Minibinder mutations against a Desulfobotulus thioredoxin-related protein

The target was a thioredoxin-related protein from Desulfobotulus.

Target sequence: MQVFRMMTVSFLLFWTASAALAGDEIVWLSKDQAVERAAAEGKKIYYYFYTPSCPSCQIMGENTLKDPEVIRMLNASFFSTRVHAAQNRAQAESLGVTLVPTSIFFSAEGEEISRQSGYLPPDEFVEVLKKADVEK

Starting binder, the first reference: DEEQRRRLEEGQRDFVEAFLREATEEAREFFRNNRNIFYAFRNAYVDVVYFGDDIDEVLRAMRREFGGDELLERFLERFQEELEEERERRRRQ

Here is the predicted structure of the unmutated complex.
């Protein structure tokens, strides 16, 4: 009984510490901040292309990009930037983005690693993040 | 919105089930090696069939993003036929 109670207390403290570190939201940077920090810190860049009126974009933003594991992985391993594709046509065109939502991953040196078009549920997006994180 | 999410995910499952049932080995190999393009087709299916997007506009965007591959163009042409058939099928319901 005492051993069980001691294990329970340690488990609860571990869980509360983990939750406090996870954060509530993705840290969105400007393009220039993401590129500059990626080069300085050797971390990858996540570009998220969207429009507010796109139903799949709305669901991506409300579900997948609110998922605690997605938030944790993006904030820990990437510098994230988002692009309103209709308001930033030149930027979308320069990267060949014609479909939204679109996720593009770049190395710290600015080389494209991968891209994914369309809504991905949280579990599929976590797998995409794992693959992007281990490249180069 | 939970209802829109369920419809989106149902549409994704419907696309995958149809692909697994009907795809040629050539198509299976192509999309296995081009997962980003597979996701784009799945997304386009949902946008057209479940959210009512215009078939020609969606396919034009896909051709601009992925164009130049002769095999992919054949898949896009077949996909257009499938989308038009599905739209017609739903109109009769």
């Amino acid at each position: 009984m005492q051993v069980f109670r001691m294990m329970t207390v340690s488990f609860l403290l571990f869980w509360t510490a983990s939750a406090a570190l996870a954060g509530d939201e993705i840290v969105w940077l400007s393009k220039d901040q993401a590129v500059e920090r990626a080069a300085a810190e050797g971390k990858k860049i996540y570009y998220y292309f969207y429009t507010p009126s796109c139903p799949s974009c709305q669901i991506m933003g409300e579900n997948t990009l609110k998922d605690p594991e997605v938030i944790r992985m993006l904030n820990a391993s990437f510098f994230s930037t988002r692009v309103h594709a209709a308001q930033n046509r030149a930027q979308a065109e320069s990267l060949g983005v014609t479909l939204v939502p679109t996720s593009i991953f770049f190395s710290a040196e600015g080389e494209e690693i991968s891209r994914q078009s369309g809504y991905l549920p949280p579990d599929e997006f976590v797998e995409v993040l794992k693959k992007a994180d281990v490249e180069k | 919105d939970e209802e829109q999410r369920r419809r989106l995910e149902e549409g994704q499952r419907d696309f995958v089930e149809a692909f697994l049932r009907e795809a040629t080995e050539e198509a299976r190999e192509f999309f296995r090696n081009n997962r980003n393009i597979f996701y784009a087709f799945r997304n386009a299916y949902v946008d057209v069939v479940y959210f009512g997007d215009d078939i020609d506009e969606v396919l034009r965007a896909m051709r601009r993003e992925f164009g130049g591959d002769e095999l992919l163009e054949r898949f896009l042409e077949r996909f257009q036929e499938e989308l038009e058939e599905e739209r017609e099928r739903r109109r009769r319901q």

All structures and binding effects described here were computed, and none was measured.

When placed in the reference, p.Arg5Tyr/p.Ala61His/p.Arg64Ser shifted predicted binding very unfavorably. Binder Arg5 had rested against target Ile59 and Asn63, while Ala61 and Arg64 in helix 4 had met target Thr98. The candidate could not be positioned reliably, so its contacts offered no explanation.

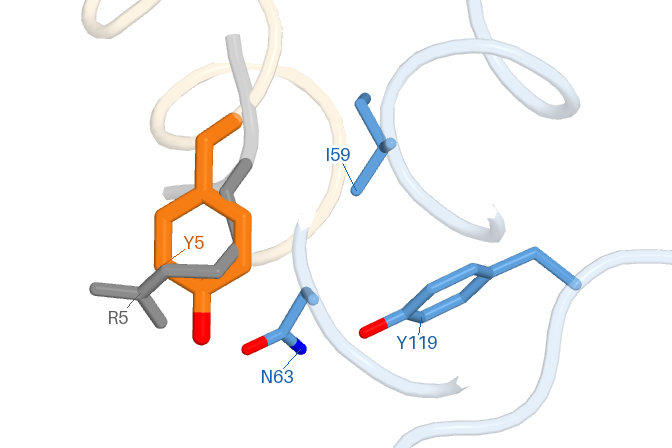
Binder p.Arg5Tyr, with the old side chain gray, the new one orange, and target Ile59, Asn63 and Tyr119 blue. Here and below, any dashes link polar atoms that lie close in one sampled model; some don't hold up in repeat predictions, and the text doesn't count them.

Assuming the binder acquired p.Arg5Lys, the complex was expected to be less stable. Lysine still lay against target Ile59 and Asn63, but hydrogen bonds from binder Glu9 to target Tyr119 and from binder Glu65 to the target's Leu99 backbone disappeared. Keeping the positive charge was apparently not enough.

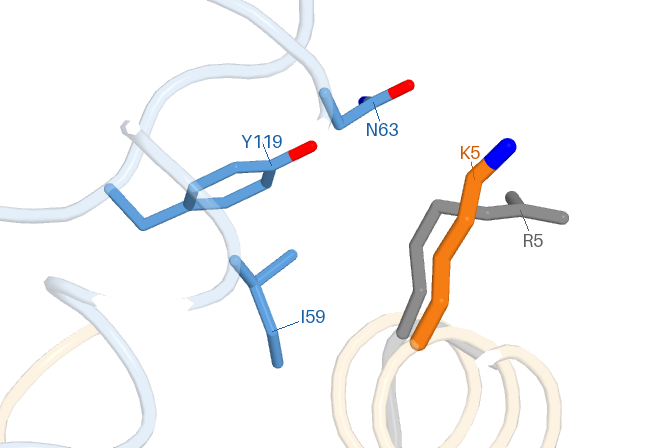
Binder p.Arg5Lys with target Ile59, Asn63 and Tyr119.

The thing to know about p.Asn43Gln was that it strengthened the modelled interaction, and it entered the reference. This helix 3 residue stayed against target Gly118 and added hydrogen bonds to Ser56 and the Tyr119 backbone, although binder Asp47 lost its own bond to that serine. Glutamine's extra methylene probably let the amide reach both partners.

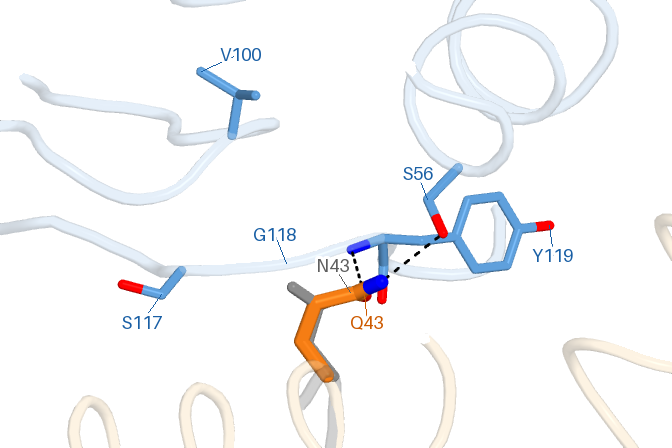
Binder p.Asn43Gln with target Ser56, Gly118 and Tyr119.

Against the target, the p.Gln12Val form was predicted to perform worse than the reference. Gln12 in helix 1 had hydrogen-bonded to the backbone of target Tyr119. Valine, short and nonpolar, could not replace that bond and made no lasting contact, and binder Glu9 also lost its bond to the tyrosine.

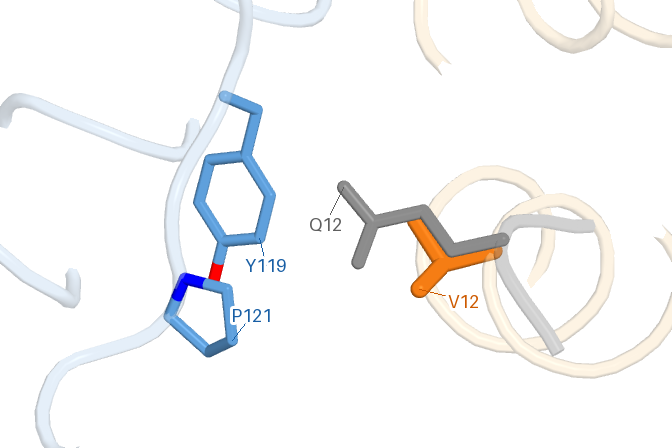
Binder p.Gln12Val with target Tyr119 and Pro121.

The computed affinity conferred by p.Leu8Tyr/p.Tyr39Arg/p.Arg64His trailed far behind that of the reference. Binder Leu8 had nestled among target Ser56, Ile59 and Tyr119, binder Tyr39 had grazed target Gln116, Ser117 and Glu124, and binder Arg64 had leaned on target Thr98. No dependable complex emerged, leaving each mutation's share unknown.

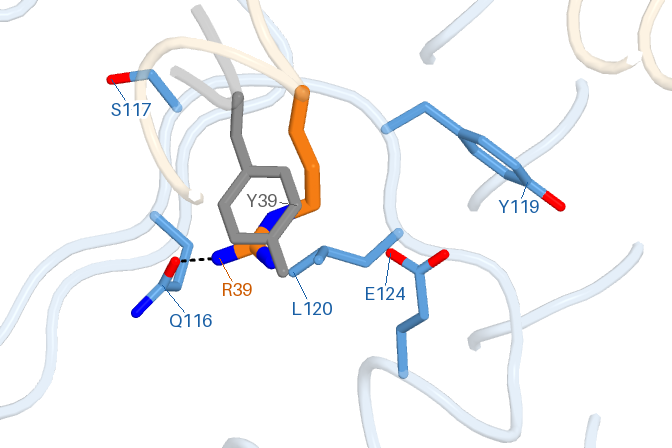
Binder p.Tyr39Arg with target Gln116, Leu120 and Glu124.

Introducing p.Arg42Glu/p.Phe51Leu into the reference moved predicted binding sharply for the worse. In helix 3, Arg42 had formed a salt bridge with target Glu124, and Phe51 had covered target Pro55. The new arrangement was uncertain. Repulsion between the two glutamates was a plausible cause, but could not be separated from the loss of the aromatic ring.

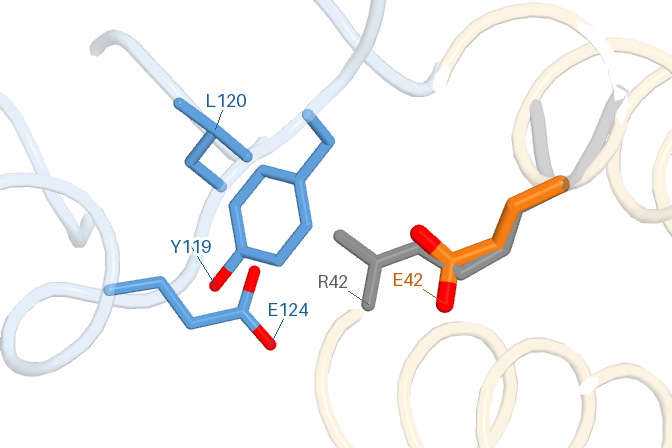
Binder p.Arg42Glu, overlaid on the reference pose, with target Tyr119, Leu120 and Glu124.

With p.Tyr39Arg/p.Gln43Met/p.Phe51His in the binder, the complex was expected to be much less stable. Methionine could not reproduce the hydrogen bonds from Gln43 to target Ser56 and Tyr119, and histidine offered target Pro55 a more polar ring. These remained possible reasons only, since the candidate had no trustworthy placement.

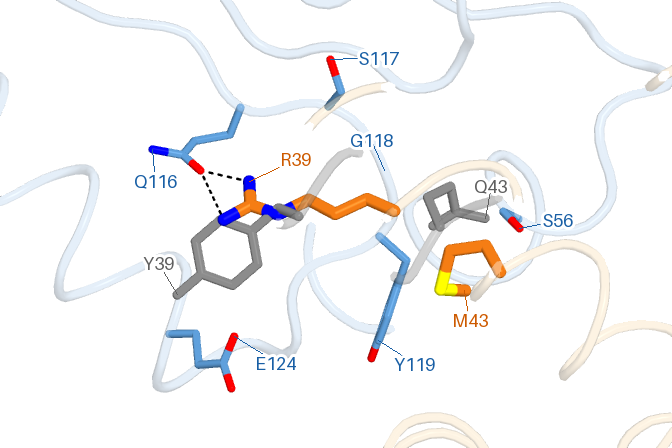
Binder p.Tyr39Arg/p.Gln43Met with target Ser56, Gln116, Tyr119 and Glu124.

The main point about p.Arg42Ile was that it weakened the predicted interaction. The salt bridge to target Glu124 vanished, and isoleucine found no steady partner. A new salt bridge between binder Arg64 and target Glu93 apparently did not compensate.

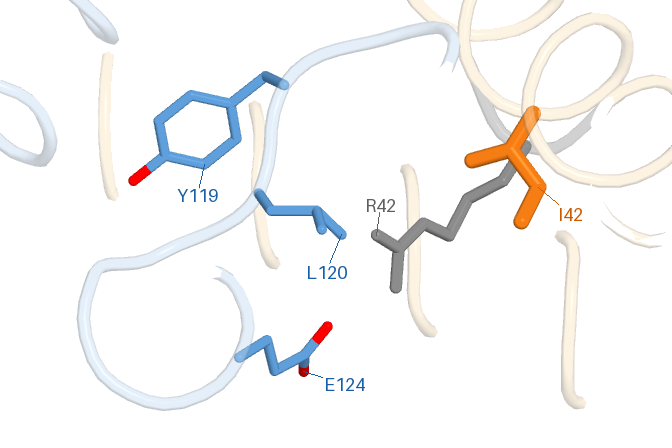
Binder p.Arg42Ile with target Tyr119, Leu120 and Glu124.

The p.Arg42Ala form performed far worse than the reference in the predictions. Alanine likewise gave up the salt bridge to target Glu124 and put nothing in its place. Together, the two uncharged replacements suggested that this position needed a long, positive side chain.

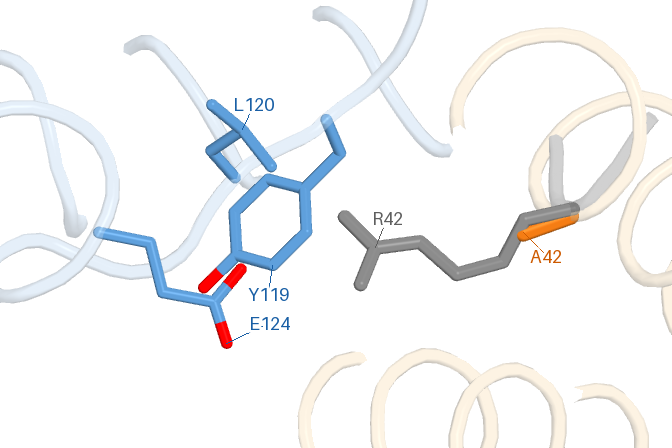
Binder p.Arg42Ala with target Tyr119, Leu120 and Glu124.

The predicted affinity conferred by p.Asp1Ser/p.Glu77Asp exceeded that of the reference, and both mutations were kept. At the binder's N-terminus, serine brushed target Glu62 where aspartate had held no steady contact, while position 77 in helix 5 engaged the target in neither form. Binder Ala61 and Arg64 lost contacts with target Thr98. Less negative charge near target Glu62 may have helped, but the contacts did not clearly explain the gain.

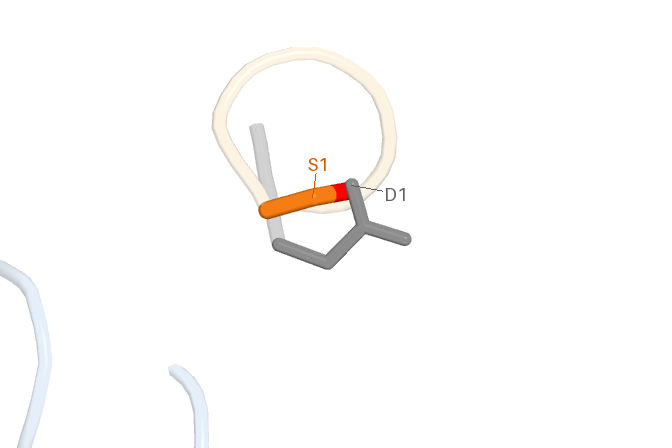
Binder p.Asp1Ser, with no target residue near enough to draw.

Placed in the reference, p.Gln4Trp/p.Gln43Arg shifted modelled binding unfavorably. Trp4 in helix 1 lay on target Pro55 and Ile59, where glutamine had only skimmed the isoleucine. Binder Arg43 traded hydrogen bonds with target Ser56 and Tyr119 for ones with Ser117 and the Val100 backbone, and binder Phe51 came off target Pro55. The new contacts may have been worth less than those they displaced.

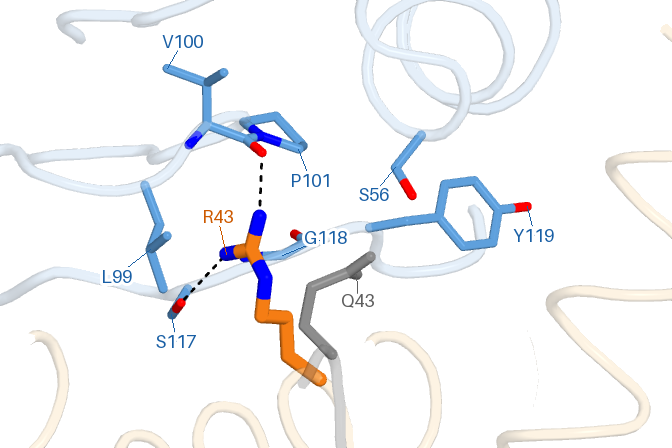
Binder p.Gln43Arg with target Ser56, Val100, Ser117 and Tyr119.

Once the binder acquired p.Arg5His/p.Gln12His, the computed complex was less stable. His5 kept the contacts with target Ile59 and Asn63, but His12 lay against target Tyr119 without bonding to its backbone. Binder Glu9 also let go of target Tyr119 and Pro121, so a looser hold on that loop was a likely cause.

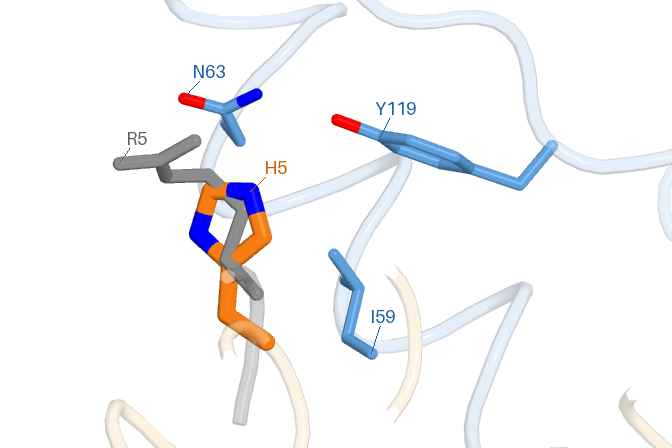
Binder p.Arg5His with target Ile59, Asn63 and Tyr119.

What mattered about p.Arg5Met/p.Tyr39Pro was that it greatly weakened the predicted interaction. Binder Arg5 had contacted target Ile59 and Asn63, and binder Tyr39 had rested on target Gln116 and Leu120. Proline lacks a backbone amide hydrogen and may have disrupted helix 3, though no reliable structure of the complex was available to show it.

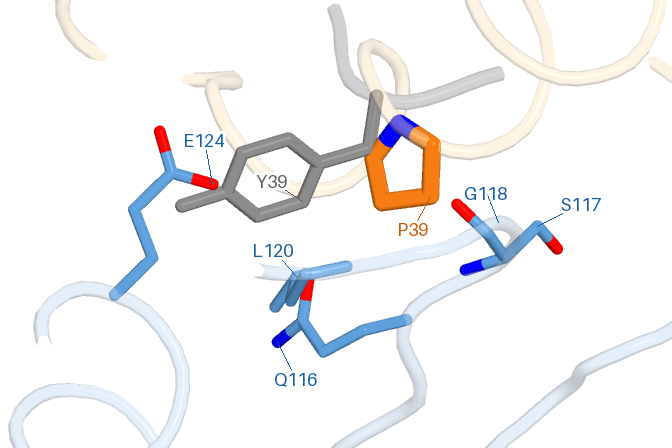
Binder p.Tyr39Pro, overlaid on the reference pose, with target Gln116, Leu120 and Glu124.

Against the target, the p.Leu8Trp/p.Phe51Leu/p.Glu65Thr form was predicted to fare far worse than the reference. Trp8 stayed on target Ile59 and Tyr119 and bonded to Ser56, Leu51 still met target Pro55, and Thr65 turned a faint contact with target Thr98 into a hydrogen bond. Binder Glu9, however, lost target Tyr119 and Pro121. The contacts did not account for so large a drop.

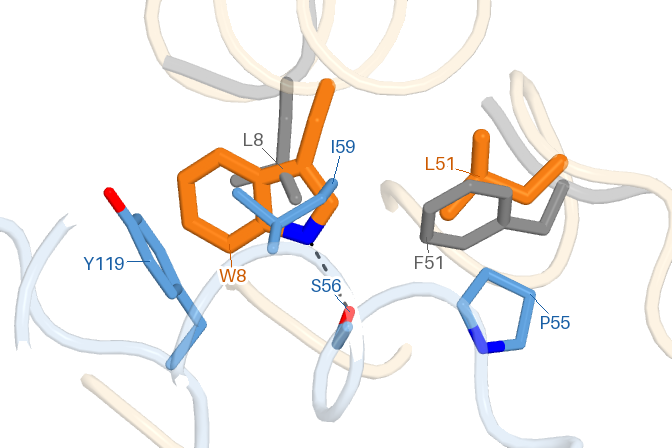
Binder p.Leu8Trp/p.Phe51Leu with target Pro55, Ser56, Ile59 and Tyr119.

The modelled affinity conferred by p.Tyr39Arg roughly equalled that of the reference, which stayed unchanged. Arginine preserved tyrosine's packing against target Gln116 and Leu120, adding a hydrogen bond to Gln116 and a salt bridge with Glu124. These brought no clear benefit, perhaps because pairing polar groups at a surface also costs them contact with water.

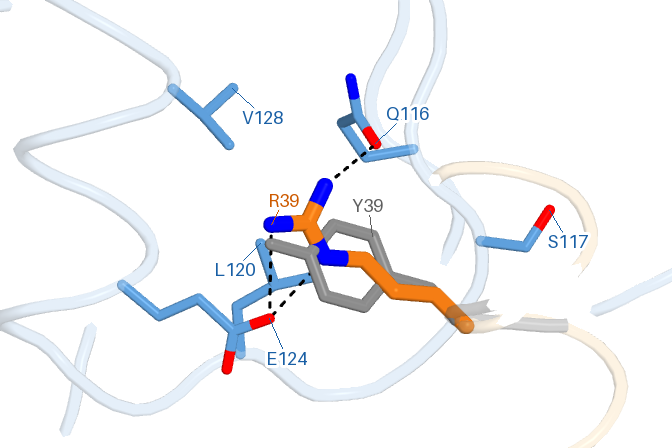
Binder p.Tyr39Arg with target Gln116, Leu120 and Glu124.

Adding p.Tyr39Arg/p.Gln43Asn/p.Asp53Leu to the reference shifted predicted binding favorably, and all three were carried forward. Arg39 again paired with target Glu124. The restored Asn43 kept target Ser56 and Gly118 but dropped the Tyr119 backbone bond, and Leu53, replacing an unengaged loop aspartate, lightly touched target Pro55. Binder Asp47 regained its bond to target Ser56, and binder Phe51 reached target Ile59. No single mutation could be credited, especially as the opposite change at position 43 had helped earlier.

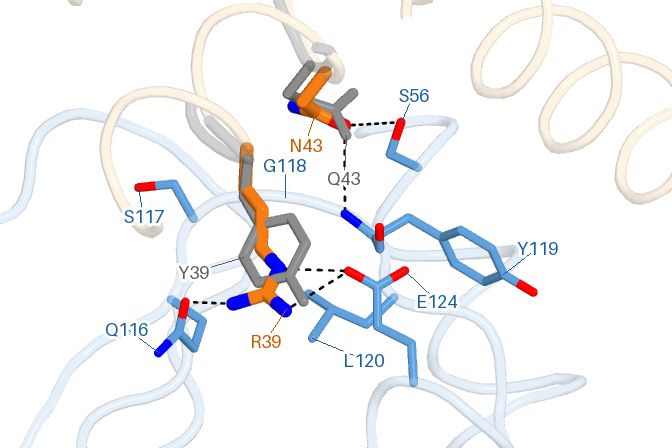
Binder p.Tyr39Arg/p.Gln43Asn with target Ser56, Gln116, Gly118 and Glu124.

Assuming the binder took on p.Leu8Trp alone, the complex was expected to be less stable. Leucine had fitted among target Ser56, Ile59 and Tyr119, whereas tryptophan lay on Tyr119 and Pro121. Binder Glu9 and Gln12 both lost their hydrogen bonds to target Tyr119. Although new bonds formed elsewhere, the indole was probably too bulky for this site.

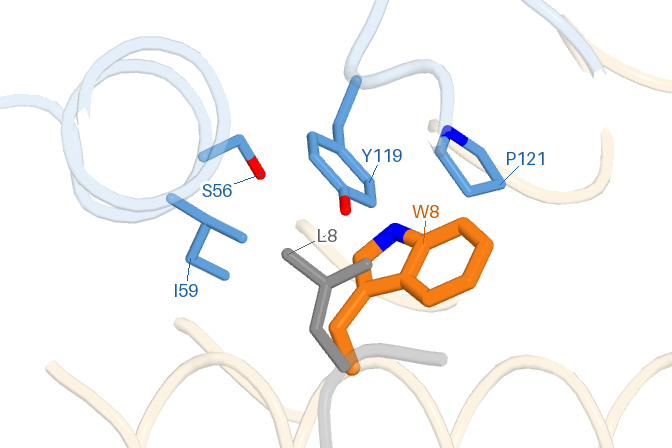
Binder p.Leu8Trp with target Ser56, Ile59, Tyr119 and Pro121.

The thing to note about p.Asp47Met was that it strengthened the computed interaction, making this candidate the reference. The helix 3 residue exchanged a hydrogen bond to target Ser56 for packing against both Pro55 and Ser56. A flexible, nonpolar side chain plausibly suited the proline ring better than a charge did, even though binder Ala61 and Glu65 each lost a hydrogen bond to target Thr98.

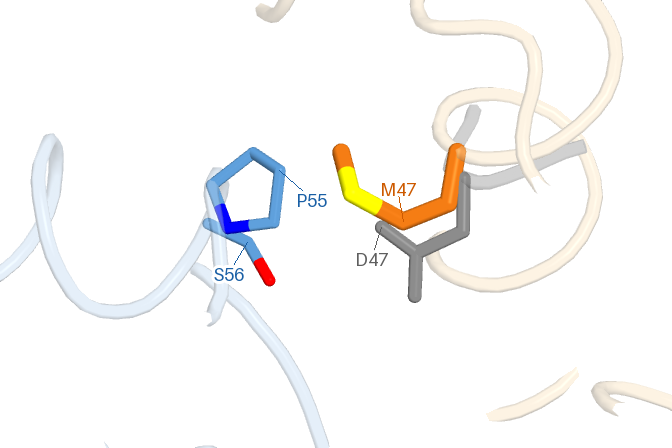
Binder p.Asp47Met with target Pro55 and Ser56.

The p.Arg5Tyr/p.Leu53Ile form was predicted to perform worse than the reference. Ile53 sat more fully on target Pro55, but Tyr5 kept only target Asn63 and lost Ile59, while binder Glu9 parted from target Tyr119 and Pro121. This echoed the lysine and histidine candidates and pointed toward position 5, without isolating it.

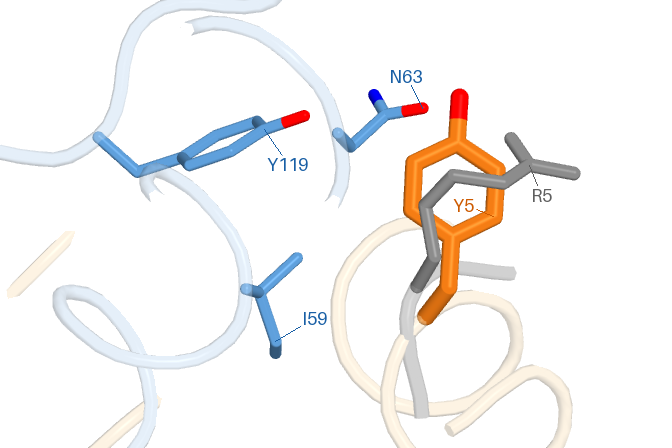
Binder p.Arg5Tyr with target Ile59, Asn63 and Tyr119.

The best design overall carried p.Asp1Ser/p.Tyr39Arg/p.Asp47Met/p.Asp53Leu/p.Glu77Asp, with position 43 back at asparagine. Its predicted binding was far better than that of the starting binder, and its interface was modelled with confidence.

Final sequence: SEEQRRRLEEGQRDFVEAFLREATEEAREFFRNNRNIFRAFRNAYVMVVYFGLDIDEVLRAMRREFGGDELLERFLDRFQEELEEERERRRRQ

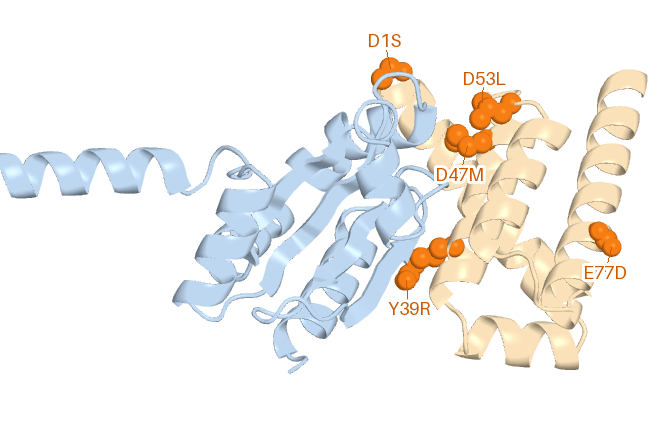
The whole final complex, with the target pale blue, the binder pale orange and side chains that differ from the start as orange spheres.

In the binder's helix 1, the predictions favored arginine at position 5 against target Ile59 and Asn63, and a medium-sized aliphatic residue, leucine, at position 8. They also favored Glu9 and Gln12 as hydrogen-bond partners for target Tyr119. Loss of the Glu9 bond repeatedly accompanied weaker predicted binding.

In helix 3, they favored Arg42 paired with target Glu124, tyrosine or arginine at position 39 across target Gln116 and Leu120, and an amide at position 43, which in the final complex bonded to target Ser56 and the Tyr119 backbone. Nonpolar Met47 and Phe51 suited the patch around target Pro55. Helix 4 covered target Leu99 with Met62 and Phe66 and bonded to the nearby backbone through Glu65, although its contacts with target Thr98 came and went without tracking the outcome.

The predictions argued against removing the positive charge at binder position 42, replacing Arg5 or Gln12, and putting a large aromatic ring at position 8. Proline at 39, methionine or arginine at 43, and replacements for Phe51 were also disfavored, though these were seen only alongside other mutations.